Researcher: This site on a BrnT family toxin from the Microgenomates group mixes arginines, lysines and histidines with exposed aromatic and aliphatic side chains. How does a minibinder satisfy the polar groups while covering the greasy ones?

The target is MGLSGKLVWDEWNKKHIKKHQVTVAEVEEVYNSKVITKQSYLGRTIILGRAKNGRLLTIIVSTEKQKQPYTVSARDMSKKERRYYYEQTQTHKTI

The starting binder is QSEDERNDRIKKRILALVRKIFGENGPKAAKLFSQPIDEFLENGDSVSHLMDDLRDIAAGASPELLAQFEKHAGELKALIAKLKAQ

The predicted pose of the binder on its target:
Amino acid sequence: MGLSGKLVWDEWNKKHIKKHQVTVAEVEEVYNSKVITKQSYLGRTIILGRAKNGRLLTIIVSTEKQKQPYTVSARDMSKKERRYYYEQTQTHKTI
Amino acid sequence: QSEDERNDRIKKRILALVRKIFGENGPKAAKLFSQPIDEFLENGDSVSHLMDDLRDIAAGASPELLAQFEKHAGELKALIAKLKAQ
Repeated sequence: MGLSGKLVWDEWNKKHIKKHQVTVAEVEEVYNSKVITKQSYLGRTIILGRAKNGRLLTIIVSTEKQKQPYTVSARDMSKKERRYYYEQTQTHKTI
Repeated sequence: QSEDERNDRIKKRILALVRKIFGENGPKAAKLFSQPIDEFLENGDSVSHLMDDLRDIAAGASPELLAQFEKHAGELKALIAKLKAQ
């Protein structure tokens, strides 16, 4: 399912993703690409995608408190998330 | 140890307290809180934001669960903060 709306940024969430060494630019790039999405609790959506340089990102957004998607967090995919991502895209890591 | 394994251990301890403080509603509360706790541990969200989310989930489930949550919120918050700092 395609994503809609512009990501909401503030000083807090910019600092938050910096802890994971993720930039706003990387999040925007992945958000606007073809991604896998999962619905989560309280209006959160989990977004799994690949940046152009191959980095696999998880982006969490929420529409609980506002219409536009607030960026809750962004980080490298966990091992479980990478496995799920490959399954959903039918892409398998070579051993 | 992997971060996933550390997060699993912390989650289990948090849910053990949830089961204890919610009494007969313990299994229900543990089930409802499982995903938010996973995401908190993986995303590095603040403890206060997690508590706000758990409160909202309890409120959406029933007035009884919300009341039990509020009664024990301080104890739950303290444990979560302690485990995250370790």

Modeller: Mainly with its second and third helices and the loop between them, which face target strands carrying Y41, R44 and R75. All structures and outcomes here are model predictions, untested by experiment.

Researcher: The first round is E42N, in the binder's second helix. The glutamate makes a salt bridge and a backbone hydrogen bond with target R75. How does affinity compare?

Modeller: Predicted affinity is higher, so this becomes the working design. The backbone bond survives without the salt bridge. Target E81 lies nearby, so shedding a negative charge may be worth more than the ion pair.

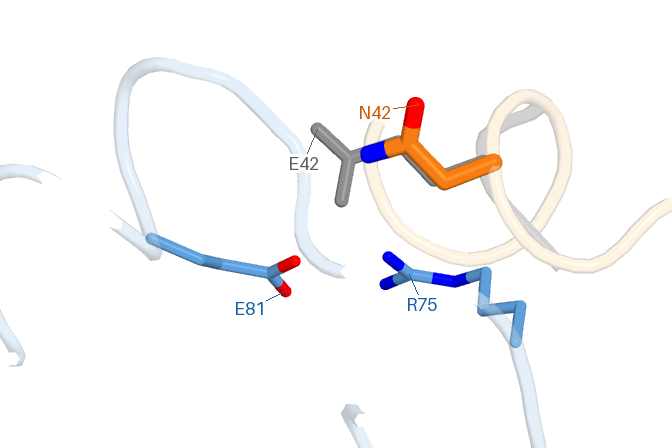
E42N beside target R75 and E81, with the old side chain gray, the new one orange and target residues blue. Here and below, any dashes link polar atoms that lie close in one sampled model; only those that persist from model to model count as bonds in the text.

Researcher: Is N42D worse? The asparagine has just that backbone bond to target R75.

Modeller: Yes, it is predicted to be worse, and no reliable pose emerges. Aspartate is nearly the same size, which points to charge as the problem. N42 stays.

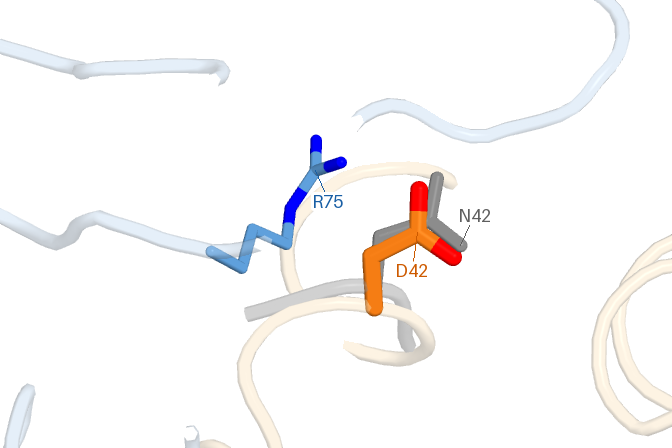
N42D with target R75.

Researcher: Binder D45, in the loop, forms a salt bridge with target R44. Would D45E raise or lower binding?

Modeller: Raise it greatly, by prediction, and the swap is kept. The salt bridge is the same, so contacts alone don't explain the gain. The extra methylene may let the carboxylate reach the arginine with less strain.

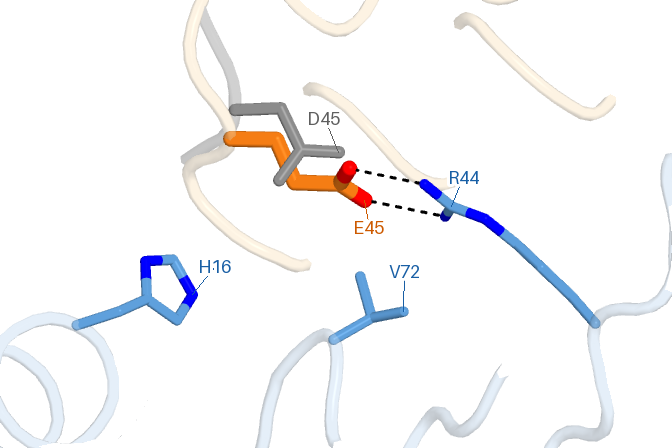
D45E with target H16, R44 and V72.

Researcher: Binder N43 ends the second helix. Its backbone hydrogen-bonds to target H16, H20 and S73, while its side chain rests against S73 and bonds to R75. How does N43E compare?

Modeller: Computed affinity is far lower. Glutamate bonds to target H20 and S73 and pairs with R75, but the backbone bonds here and at binder N42 vanish. Binder E39 also abandons target S40 and R44 for R75. The new salt bridge seems to come at the expense of the surrounding network.

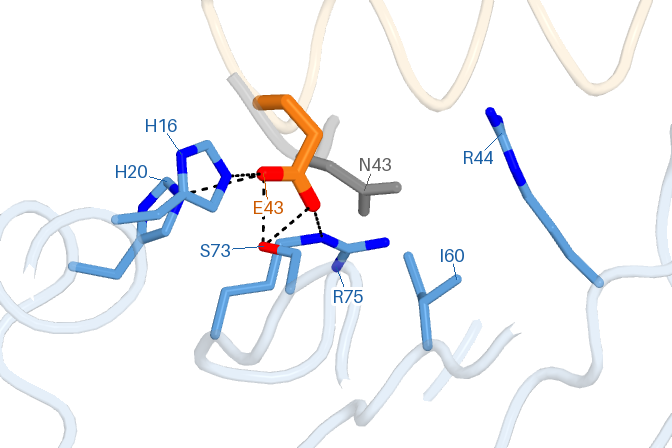
N43E with target H16, H20, S73 and R75.

Researcher: Binder E39, in the second helix, lies against target Y41, hydrogen-bonds to S40 and pairs with R44. Is E39L worse?

Modeller: Yes, much worse in the prediction. Leucine still touches the tyrosine but can make neither polar contact. Binder Q35 picks up target S40, which apparently doesn't compensate.

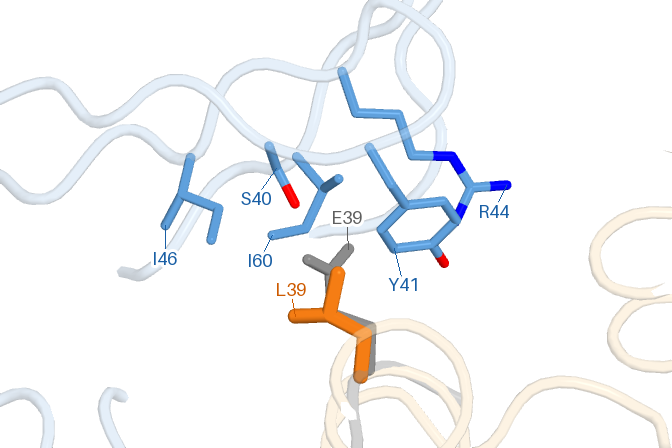
E39L with target S40, Y41 and R44.

Researcher: What would N43D do? The asparagine ties together target H16, H20, S73 and R75.

Modeller: It is expected to lower binding sharply. Aspartate bonds to the histidines and serine but loses R75. Binder N42 loses its backbone bond too, and E45 its salt bridge. Size is preserved, so the neutral amide, which can donate hydrogen bonds as well as accept them, probably matters.

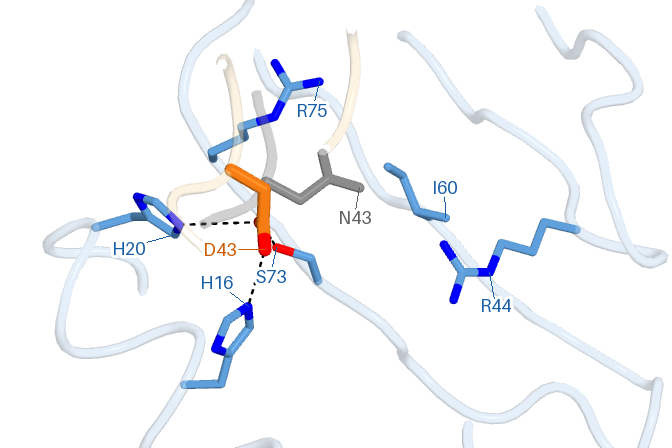
N43D with target H16, H20, S73 and R75.

Researcher: N43Q keeps an amide among those same partners, on a longer side chain. How does it compare?

Modeller: Modelled affinity is far lower, with no dependable pose. With the two acids, that suggests the position needs asparagine's short reach as well as its chemistry.

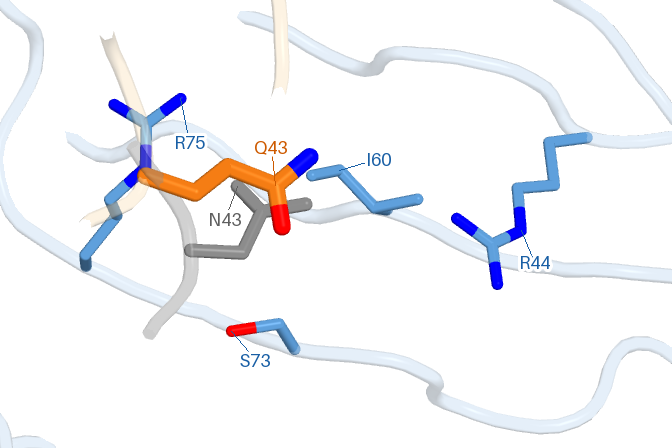
N43Q with target R44, I60, S73 and R75.

Researcher: Binder Q35, earlier in that helix, leans on target Y41. Is Q35Y worse?

Modeller: Yes, predicted binding is far worse, and the binder's placement becomes uncertain. Aromatic rings can stack, but there may be no room for another here.

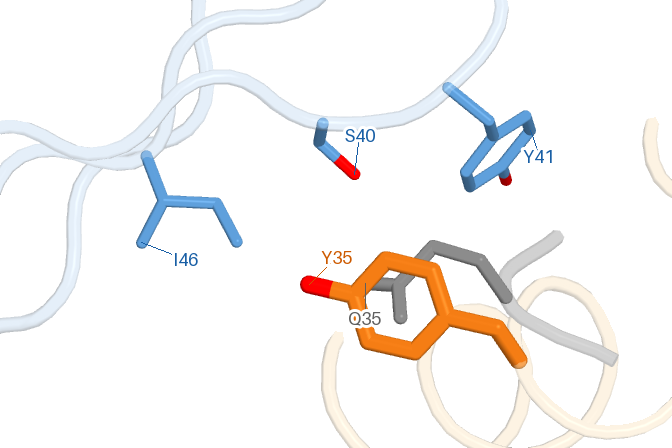
Q35Y with target S40, Y41 and I46.

Researcher: Would Q35N, a shorter amide at that same tyrosine contact, raise or lower binding?

Modeller: Lower it substantially, the prediction says. Asparagine only grazes target Y41. Glutamine plausibly offers enough reach to cover the ring without tyrosine's bulk, so it stays.

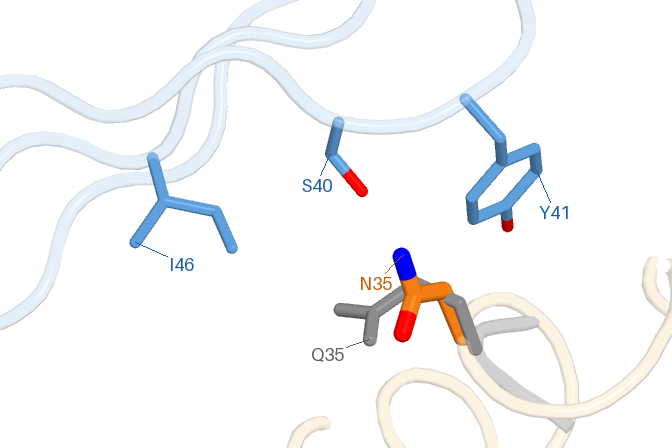
Q35N with target S40, Y41 and I46.

Researcher: Binder G44 opens the loop, its backbone hydrogen-bonded to target K19. How does G44T compare?

Modeller: Predicted affinity is much lower, and no clear binding arrangement appears. Glycine allows backbone angles that a branched residue resists, so threonine may distort the turn between binder N43 and E45.

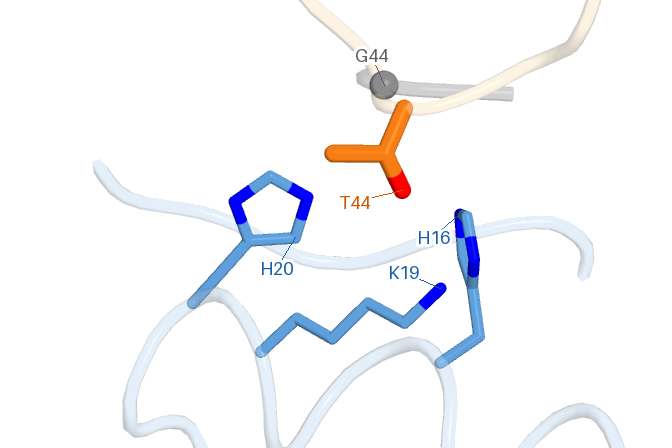
G44T with target H16, K19 and H20.

Researcher: Binder S46, also in the loop, has no lasting contact with the target. Is S46P worse?

Modeller: No, it is predicted to be better, and it joins the working design. Proline settles against target W12, as does binder H49, while binder N43 now touches target I60. Proline's ring suits a tryptophan face, and it may also stiffen the loop.

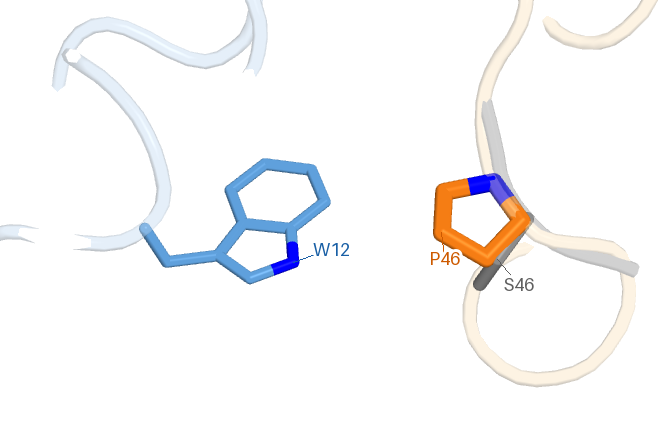
S46P with target W12.

Researcher: Binder E45 pairs with target R44. Would E45K raise or lower binding?

Modeller: Computed binding drops steeply, leaving no trustworthy pose. Lysine would set a positive charge against the arginine, likely turning attraction into repulsion.

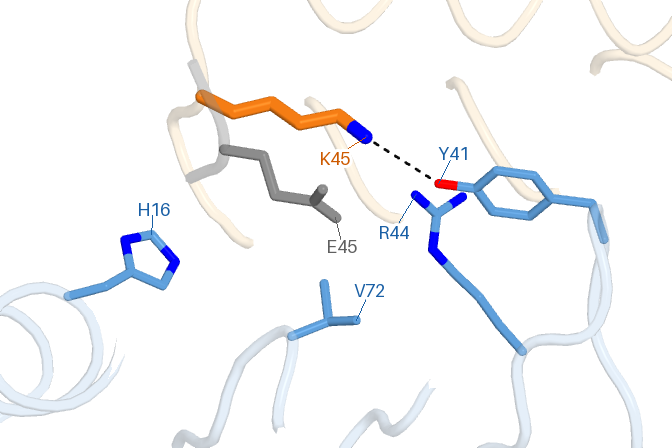
E45K with target H16, Y41, R44 and V72.

Researcher: With the proline in place, binder N43 bonds to target H16, H20 and R75 and sits against I60 and S73. How does N43Q compare now?

Modeller: Expected affinity is again far lower, and the pose is unresolved. The longer amide seems no easier to accommodate beside the altered loop.

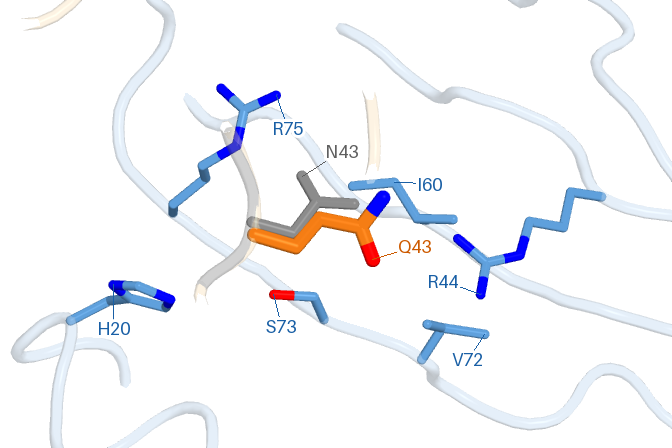
N43Q, laid onto the earlier design's pose, with target H20, I60, S73 and R75.

Researcher: Is E39L worse in this background? The glutamate still contacts target S40, Y41 and R44.

Modeller: Yes, far worse by prediction, and this time without a credible pose. The added tryptophan packing apparently cannot replace the glutamate's polar contacts.

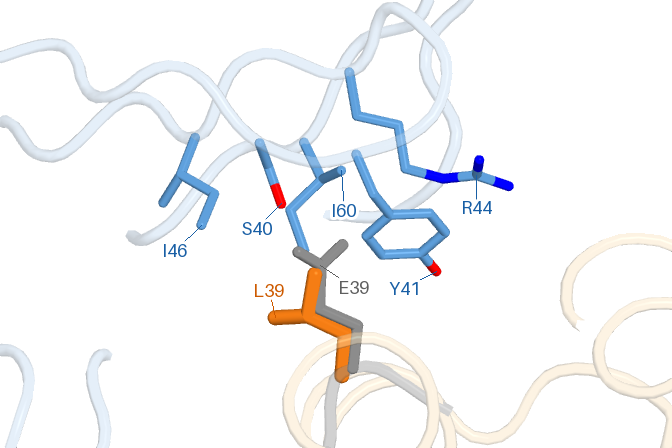
E39L with target S40, Y41 and R44.

Researcher: N42E puts the original residue back where asparagine has its backbone bond to target R75. Would that raise or lower binding?

Modeller: The model expects it to lower binding. The salt bridge returns, but the carboxylate sits close to target E81, and binder D4 loses its bond to the backbone of target K79. Both acids trail asparagine here, consistent with repulsion from that glutamate.

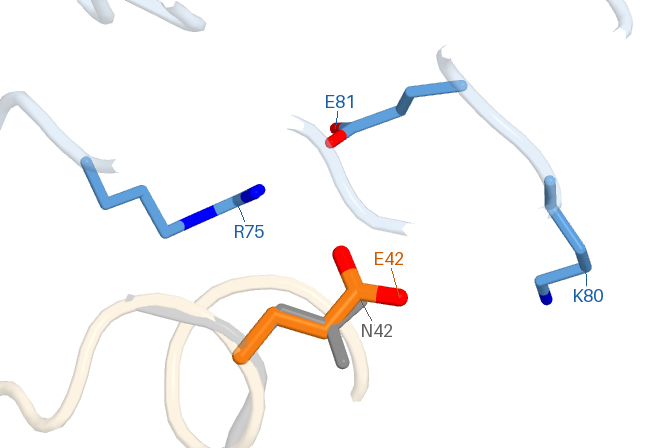
N42E with target R75, K80 and E81.

Researcher: How does N43E compare in the proline-bearing design, where the asparagine contacts target H16, H20, I60, S73 and R75?

Modeller: Predicted affinity is far lower. As before, glutamate pairs with target R75, binder N42 loses its backbone bond, and binder E39 leaves target S40 and R44 for a spot near R75 and E81. The repeat suggests that this rearrangement is the cost.

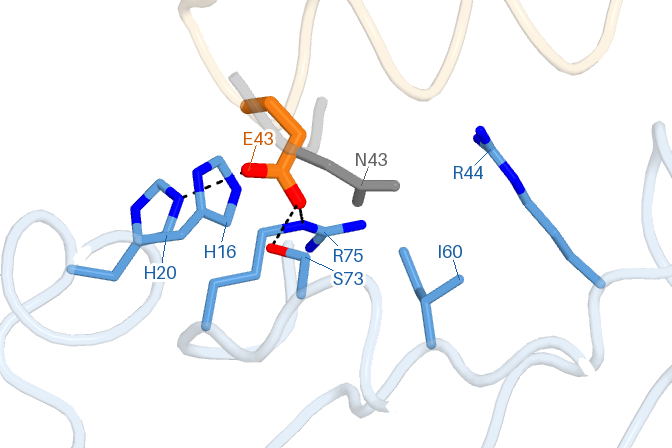
N43E with target H16, H20, I60, S73 and R75.

Researcher: Which design comes out best?

Modeller: E42N+D45E+S46P, predicted to bind far better than the start, with a confidently modelled interface.

Its sequence is QSEDERNDRIKKRILALVRKIFGENGPKAAKLFSQPIDEFLNNGEPVSHLMDDLRDIAAGASPELLAQFEKHAGELKALIAKLKAQ

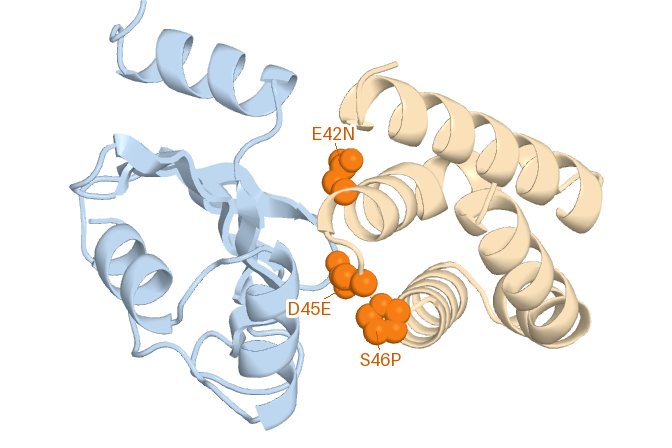
The final complex, with the target pale blue, the binder pale orange and the side chains that differ from the start as orange spheres.

Researcher: So what does this target want from a binder?

Modeller: The predictions favor glutamates at binder positions 39 and 45 to engage target R44, and neutral asparagines at 42 and 43 beside target R75. In the loop, they favor glycine at 44 and proline at 46, against target W12. Target Y41 is covered by binder Q35, P36, E39 and D53, with glutamine preferred at 35. Binder D53, D56 and I57 meet target L42, and binder D8 pairs with target K80, though no swap probes those contacts.

The predictions argue against acids at binder 42 or 43, a longer amide at 43, leucine at 39, tyrosine or asparagine at 35, threonine at 44 and a positive charge at 45. An extra salt bridge appears to be a poor trade when it approaches a like charge or disrupts neighbouring hydrogen bonds.